This talk follows one small designed protein, a minibinder, against the response regulator receiver protein from Cyanophyceae.

Target sequence: MDTLQQSVHSEPTYMVTKGIGCLKKTPLILAVDDDEDNLLLLTYTLEPLNCSVITAVDGQTALNKARSEQPDLILLDIMLYPIDGIQIVSELKQDPNTKDIPVVAVTALARSDDRERILTAGCNDYISKPYMLDEMEAIIRRYLC

Starting binder sequence: PSPQERIAEAIRELKAVRRKYLKKAIRKEAAGEATLAQALEARRLLQRVQVIITAFEIAHAEGDPPEVDYPEIVREQGEALERVYQ

Folding the sequences together gives this model.
């Protein structure tokens, strides 16, 4: 709600970002989750941010699309089956063609050793489930601007 | 039914509500049949359903289902989402 109230202002903010160039193009987000309904909800939720969202339901598809589509950000559910999301992060970060793409882990886990594993594998950040819409918007803007 | 079975049923029903109204919201917006206010409210309410699903899934996995009226919670979510388009 508050984010959308901000967007209705005729403020020069988006004129400044227009001049900076970080919003000159539609950002491309690759969302990875083995549950199609989670992907559909995320795509719907993100639509007002004017981001293009492509999806993958498994790790191999995610790797292929990261290479071919060169997204600006990857949102990766760590709890993928059958391939562990940690392994997917490692492969992304070892490949020169994808290693520079920011990866944000989406996780239900709150334990500190899980956070350590996520960051050690090369994830740039994480967001815990359940998350609020404004939390997701904030992390997306952090990596796309 | 046991408390563990009741929360599992509620999770299933909430997922069905989420799926039904997510598809409806997408269809309405694609057809130009939703106002901005309706589109924003649908997003808010669908996210609320998702928060409840996640919380119930955690409680189910831990074997600690809260003592609440599960059918009423499910009904309340569906009614709120239905009202968006009235």
């Amino acid at each position: 709600m508050d984010t959308l109230q901000q967007s209705v202002h005729s403020e020069p903010t988006y004129m400044v970002t227009k001049g900076i160039g970080c919003l000159k193009k539609t950002p491309l987000i690759l969302a990875v989750d083995d549950d199609e309904d989670n992907l559909l909800l995320l795509t719907y939720t993100l639509e007002p941010l004017n981001c293009s969202v492509i999806t993958a339901v498994d790790g191999q598809t995610a790797l292929n699309k990261a290479r071919s589509e060169q997204p600006d950000l990857i949102l990766l559910d760590i709890m993928l089956y059958p391939i562990d999301g940690i392994q997917i992060v490692s492969e992304l970060k070892q490949d020169p063609n994808t290693k520079d793409i920011p990866v944000v882990a989406v996780t239900a886990l709150a334990r500190s050793d899980d956070r350590e594993r996520i960051l050690t594998a090369g994830c740039n950040d994480y967001i815990s489930k359940p998350y609020m819409l404004d939390e997701m918007e904030a992390i997306i803007r952090r990596y796309l601007c | 039914p046991s408390p563990q079975e009741r929360i599992a049923e509620a999770i299933r029903e909430l997922k069905a509500v989420r799926r039904k109204y997510l598809k409806k919201a997408i269809r309405k917006e694609a057809a130009g049949e939703a106002t901005l206010a309706q589109a924003l409210e649908a997003r808010r309410l669908l996210q609320r359903v998702q928060v409840i699903i996640t919380a119930f899934e955690i409680a189910h996995a831990e074997g600690d289902p809260p003592e609440v009226d599960y059918p009423e919670i499910v009904r309340e979510q569906g009614e709120a989402l239905e009202r968006v388009y009235q």

Everything you will hear, structures and outcomes alike, was computed by a prediction model, and none of it has been tested at the bench.

## Trial 1: Ala42Leu and Gln50Arg

Our first trial made two swaps in the binder's second helix, Ala42Leu and Gln50Arg. Together they were predicted to be badly damaging, so the parent sequence stayed as it was. Residue 42 sat at the edge of the target's Tyr44 and still only grazed it as leucine. Residue 50 had packed against the target's Leu41. As arginine it kept that contact, added packing on the target's Tyr131, and hydrogen-bonded to that residue's backbone. On paper the interface gained contacts, so the contacts don't explain the large drop, and the pair alone can't tell us which swap was responsible.

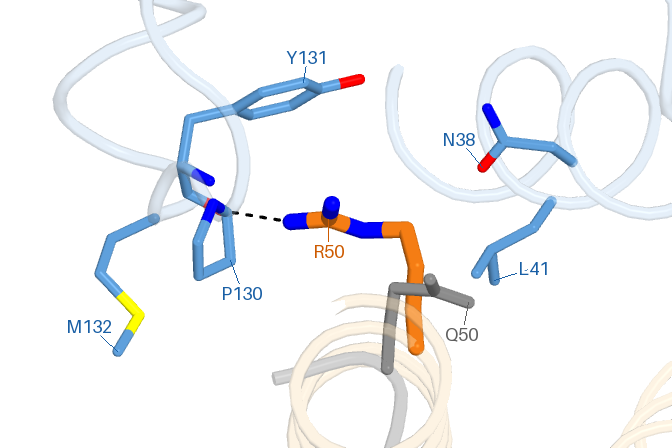
Close-up of the binder's Gln50Arg swap, with the old side chain in gray, the new one in orange, and the target's Asn38, Leu41, Pro130, Tyr131 and Met132 in blue. Only one of the repeated predictions is pictured each time, with dashes for its possible hydrogen bonds; some don't hold up in repeat predictions, and the text doesn't count them.

## Trial 2: Gln47His and Glu62Gln

Next came Gln47His and Glu62Gln, both in helix 2. By the model, this version was more likely to bind, and both swaps were carried forward into a new parent sequence. Gln47 had made a hydrogen bond to the backbone of the target's Tyr131. His47 kept that bond and also packed on the target's Tyr131 and Leu133. An aromatic ring that can still hydrogen-bond plausibly suits this spot. Residue 62 had no steady contact before or after. The whole pose shifted too, and binder Arg18 traded a hydrogen bond with the target's Asn38 for packing on its Asp37, so the credit can't be assigned to histidine alone.

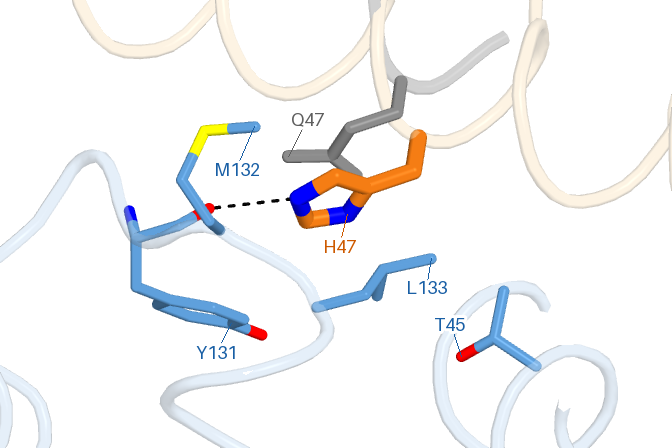
Close-up of the binder's Gln47His swap beside the target's Thr45, Tyr131, Met132 and Leu133.

## Trial 3: Arg18Phe and Val51Ile

This trial paired Arg18Phe in helix 1 with Val51Ile in helix 2. The double swap was expected to reduce affinity, and the parent sequence was kept. Arg18 had formed a salt bridge with the target's Asp35 and packed on its Asp37. Phe18 packed on Asp37 and Leu41 instead, with no charge to offer. Residue 51 rested on the target's Pro130 either way. Losing a positive charge beside two acidic residues is a likely part of the problem, though binder Glu29, Arg43 and Leu46 also lost some packing, and the two swaps were not separated.

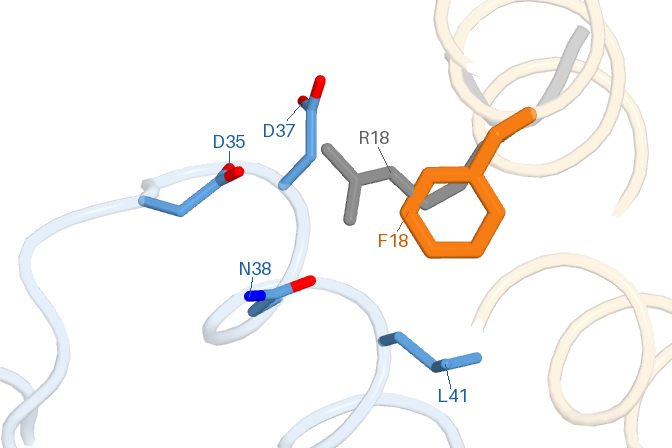
Close-up of the binder's Arg18Phe swap near the target's Asp35, Asp37, Asn38 and Leu41.

## Trial 4: Arg43Ser

Here a single swap was made in helix 2, Arg43Ser. It was predicted to weaken binding, so arginine stayed. Arg43 had been busy: a salt bridge with the target's Glu47, a hydrogen bond to the backbone of Tyr44, and packing on Tyr44, Thr45 and Pro48. Ser43 kept only the packing on Tyr44, while the backbone of binder Ala39 picked up a hydrogen bond to that same tyrosine. Serine is small and uncharged, and it probably could not make up for that much lost contact.

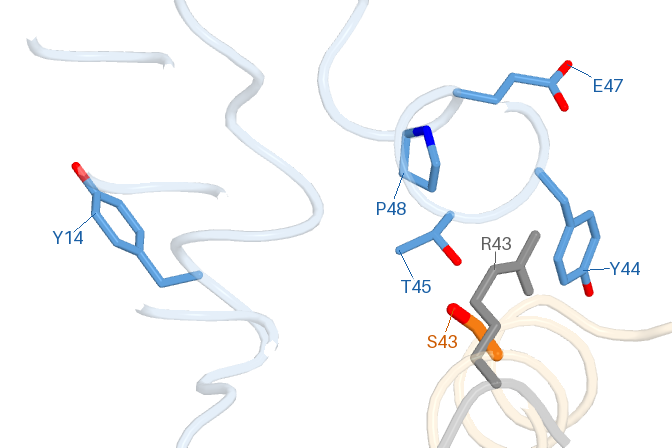
Close-up of the binder's Arg43Ser swap among the target's Tyr14, Tyr44, Thr45, Glu47 and Pro48.

## Trial 5: Glu29Phe and Arg43Ile

Two neighbors around the target's Tyr44 were swapped at once: Glu29Phe on helix 1 and Arg43Ile on helix 2. The pair was predicted to bind worse than the parent sequence, which carried on unchanged. Glu29 had hydrogen-bonded to Tyr44 and packed on it, despite lying near the like-charged Glu47 of the target. Phe29 made only slight contact with the target's His9 and Tyr44. Ile43 packed on Tyr44 and Thr45 but lost the salt bridge to Glu47. The pose moved, and His47 gave up its bond to the backbone of Tyr131. Swapping two polar partners for greasy ones may have cost more than it returned, but the shares can't be divided.

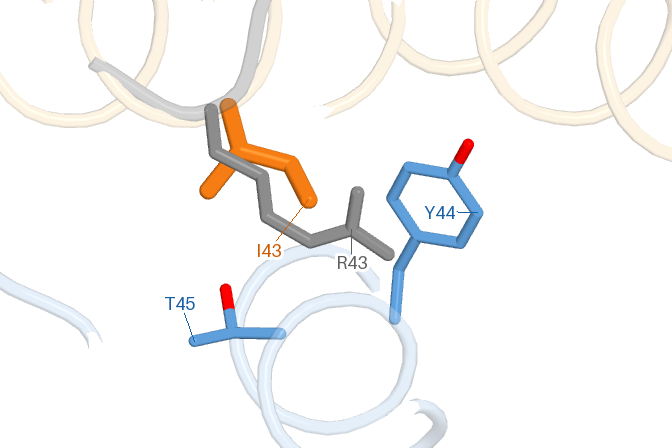
Close-up of the binder's Arg43Ile swap by the target's Tyr44 and Thr45, with the old binder laid onto the new pose.

## Trial 6: Ala42Val and His47Phe

Helix 2 was next, with Ala42Val and His47Phe. The model saw no real difference from the parent sequence, and neither swap was adopted. Val42 packed on the target's Tyr44, which alanine had only brushed. Phe47 lost the hydrogen bond to the backbone of Tyr131 but packed more widely, on Thr45, Tyr131, Met132 and Leu133 of the target. One fair reading is that the added packing offset the lost bond.

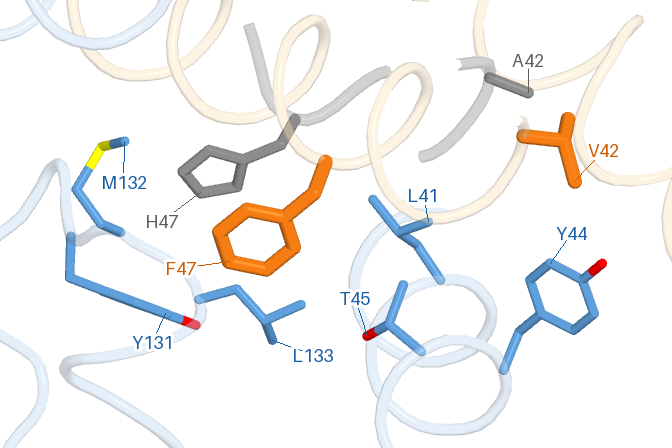
Close-up of the binder's His47Phe and Ala42Val swaps with the target's Leu41, Tyr44, Thr45, Tyr131, Met132 and Leu133.

## Trial 7: Gln62Arg

Gln62Arg was a lone swap near the far end of the helix 2 contact face. It was predicted to be tolerated, with no gain, so glutamine was retained. Gln62 had no steady contact with the target, and Arg62 only skimmed Leu109 and Ala110. With so little touching on either side of the swap, a flat result is what one would expect.

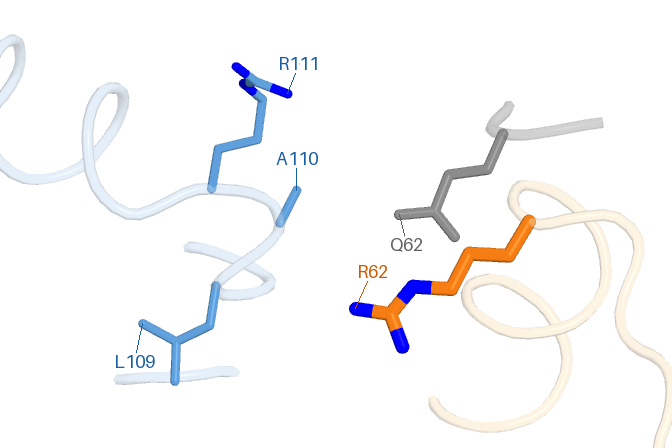
Close-up of the binder's Gln62Arg swap near the target's Leu109, Ala110 and Arg111.

## Trial 8: Thr54Asp

Thr54Asp, again in helix 2, was tried by itself. It was predicted to strengthen binding, and Asp54 joined the parent sequence. Both residues packed on the target's Lys129 and Pro130, so the list of contacts did not change. What changed was charge: aspartate is negative and lysine positive, and that attraction is a reasonable explanation, even though no salt bridge was registered.

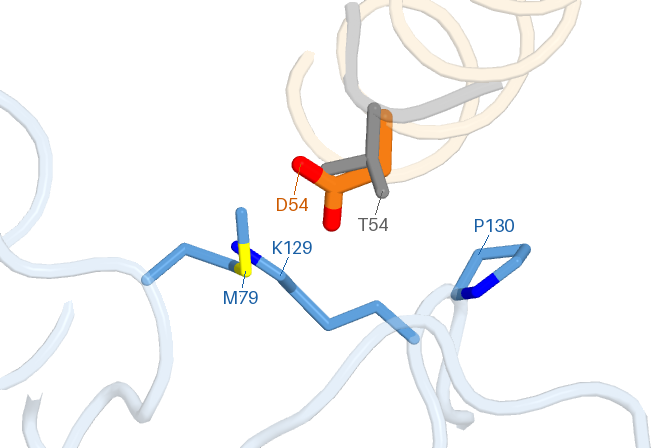
Close-up of the binder's Thr54Asp swap beside the target's Met79, Lys129 and Pro130.

## Trial 9: Arg19His and Glu29Ile

Both swaps in this trial lay on helix 1: Arg19His and Glu29Ile. The result was less likely to bind, by the model, and the parent sequence held. Arg19 had a salt bridge with the target's Asp37; His19 replaced it with a hydrogen bond and packing. Ile29 still packed on Tyr44 but could not hydrogen-bond to it. Weaker charge pairing at 19 and a missing polar contact at 29 could each have contributed.

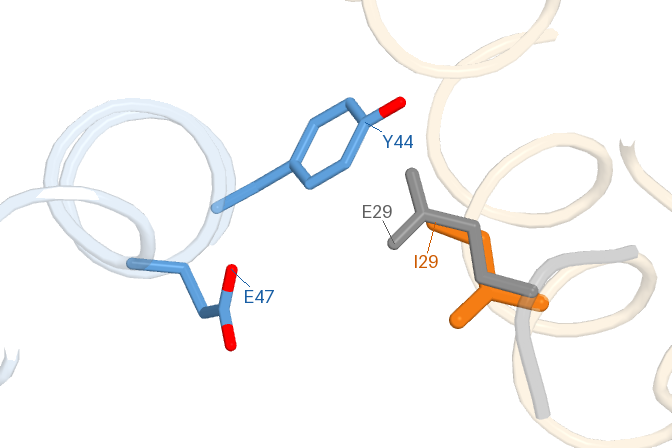
Close-up of the binder's Glu29Ile swap near the target's Tyr44 and Glu47.

## Trial 10: Glu29Met and Ile58Val

Glu29Met in helix 1 was combined with Ile58Val in helix 2. This combination was expected to reduce affinity and was not kept. Met29 lost the hydrogen bond to the target's Tyr44 and hardly contacted it. Val58, one carbon shorter than isoleucine, made only a faint contact with the target's Ala108, where Ile58 had packed. Both positions lost contact, which fits the direction of the result without saying which mattered more.

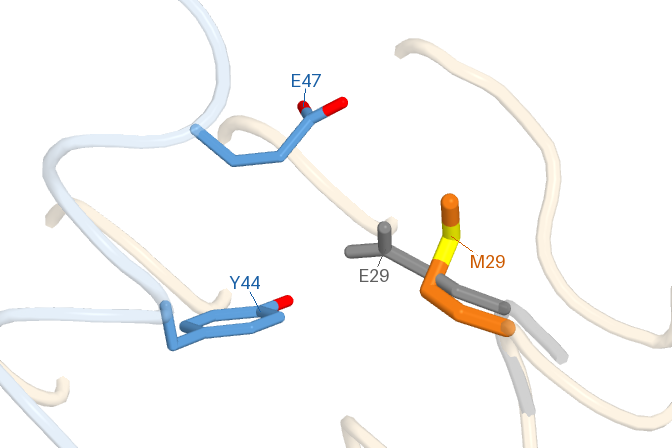
Close-up of the binder's Glu29Met swap near the target's Tyr44 and Glu47.

## Trial 11: Arg19Asp and His47Ile

This trial joined Arg19Asp on helix 1 to His47Ile on helix 2. The pair was predicted to be severely damaging, and the parent sequence was left alone. Asp19 put a negative charge against the target's Asp37, where a salt bridge had been. Ile47 packed on Tyr14, Thr45 and Leu133 of the target but lost both the packing and the hydrogen bond at Tyr131. Repulsion between the two acids is a likely contributor, though the swap at 47 may have added to the harm.

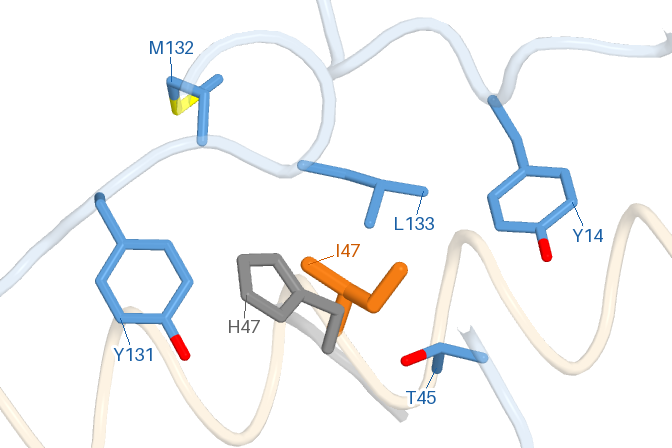
Close-up of the binder's His47Ile swap with the target's Tyr14, Thr45, Tyr131, Met132 and Leu133.

## Trial 12: Arg18Lys and Arg43Ala

Arg18Lys and Arg43Ala were tested together, one on each helix. Predicted binding was essentially unchanged, and both arginines remained. Lys18 kept a positive charge near the target's acidic patch, packing on Asp37 and hydrogen-bonding to Asn38. Ala43 kept only packing on Tyr44, giving up the salt bridge to Glu47. So losing that salt bridge need not be costly in every setting. Perhaps nonpolar alanine sat more comfortably against Tyr44 than serine had, or perhaps Lys18 compensated; the trial can't say.

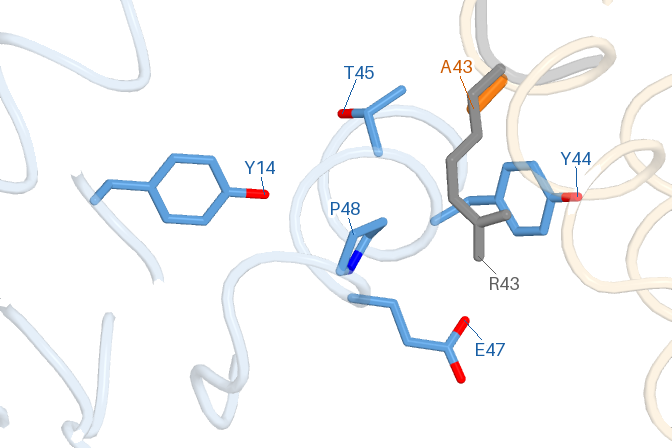
Close-up of the binder's Arg43Ala swap among the target's Tyr14, Tyr44, Thr45, Glu47 and Pro48.

## Trial 13: Ala42Leu

Ala42Leu came back, this time alone. It was predicted to be neutral, and alanine stayed. Leu42 grazed the target's Tyr44 just as alanine did. That points back to Gln50Arg as the likelier source of the large loss when the two were paired, with the caution that the parent sequence had since changed.

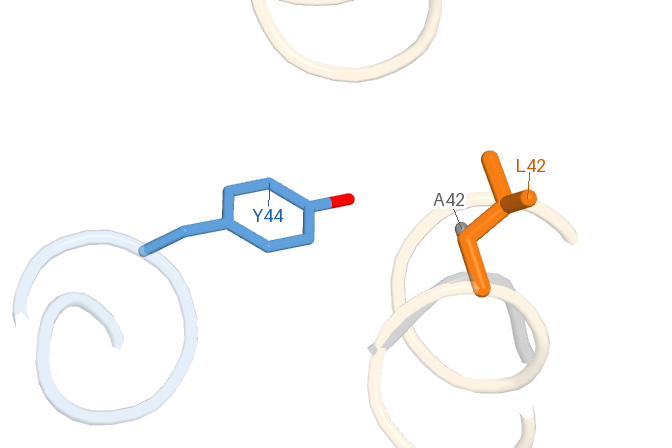
Close-up of the binder's Ala42Leu swap beside the target's Tyr44.

## Trial 14: Ala39Ile

Ala39Ile, in the early part of helix 2, was predicted to be tolerated but brought no advantage, so it was set aside. Both side chains only skirted the target's Tyr44. Binder Glu29 lost its packing on that tyrosine, with no visible effect on the prediction. The extra bulk apparently found little to hold.

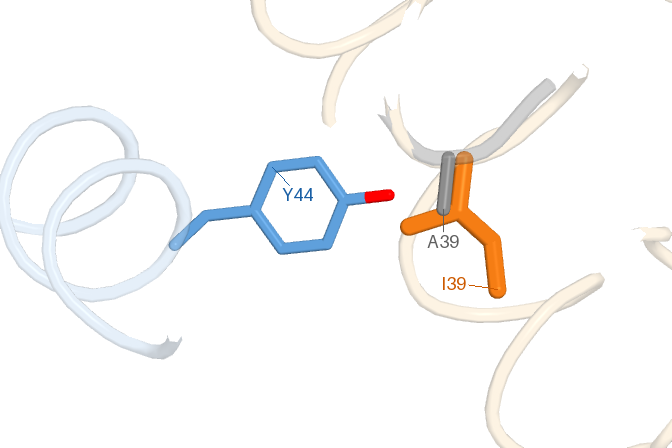
Close-up of the binder's Ala39Ile swap beside the target's Tyr44.

## Trial 15: Leu46Tyr and His47Ala

Adjacent residues in helix 2 were swapped, Leu46Tyr and His47Ala. The model expected weaker binding, and the parent sequence stood. Tyr46 packed on the target's Leu41 and Tyr44, as leucine had. Ala47 kept contact with Leu133 but lost the packing and hydrogen bond at Tyr131. The contact loss at 47 is the more visible change, although a poorer fit for tyrosine at 46 can't be excluded.

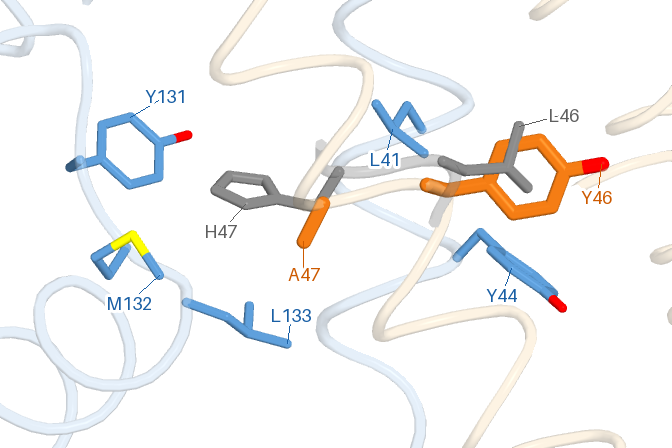
Close-up of the binder's Leu46Tyr and His47Ala swaps with the target's Leu41, Tyr44, Tyr131, Met132 and Leu133.

## Trial 16: Leu40Phe

Leu40Phe, also in helix 2, left predicted affinity about where it was, and leucine was kept. Both side chains packed on the target's Met15. A larger ring made no new contact there, which is consistent with the flat result.

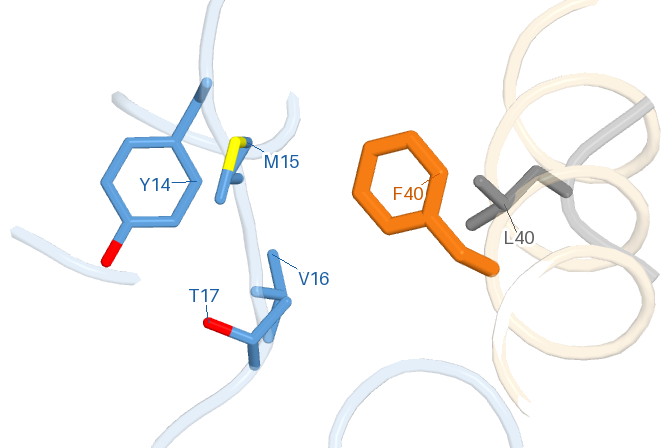
Close-up of the binder's Leu40Phe swap near the target's Tyr14, Met15, Val16 and Thr17.

## The final design

The best design was therefore the parent sequence from Trial 8, carrying Gln47His, Glu62Gln and Thr54Asp. It was predicted to bind far better than the starting design.

Final binder sequence: PSPQERIAEAIRELKAVRRKYLKKAIRKEAAGEATLAQALEARRLLHRVQVIIDAFEIAHAQGDPPEVDYPEIVREQGEALERVYQ

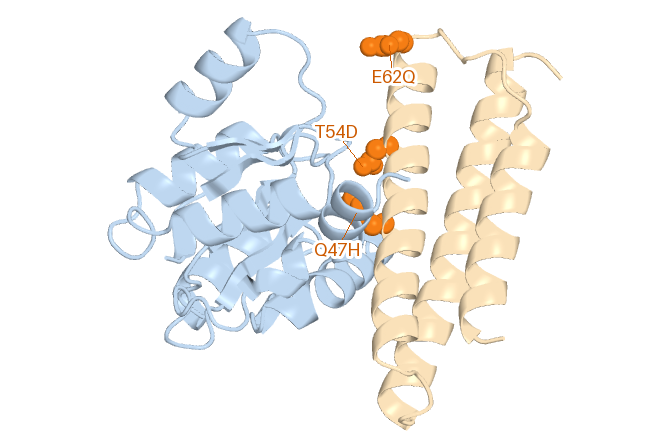
The whole final complex, with the target in pale blue, the binder in pale orange, and the side chains that differ from the start as orange spheres.

## What this target wants from a binder

The predictions favor positive charge at binder positions 18 and 19, facing the target's Asp35 and Asp37. Lysine appeared acceptable at 18. Avoid an acid at 19, though that swap was only tried with another.

The target's Tyr44 sits at the center, touched by binder Leu22, Ala25, Ile26, Glu29 and Leu46. Keep Glu29: phenylalanine, isoleucine and methionine all accompanied worse predictions, each alongside a second swap. Arg43 is the safer choice over serine, while alanine passed when paired with Lys18.

Position 47 favors an aromatic side chain against Tyr131 and Leu133. Histidine and phenylalanine scored alike there, while isoleucine and alanine appeared only in losing pairs. Position 54 favors aspartate near Lys129, the clearest lesson because that swap stood alone. At position 50, keep glutamine and be wary of arginine.

Positions 39, 40, 42 and 62 look permissive. Changes there are predicted to do little, so effort is better spent on charge and aromatic fit elsewhere.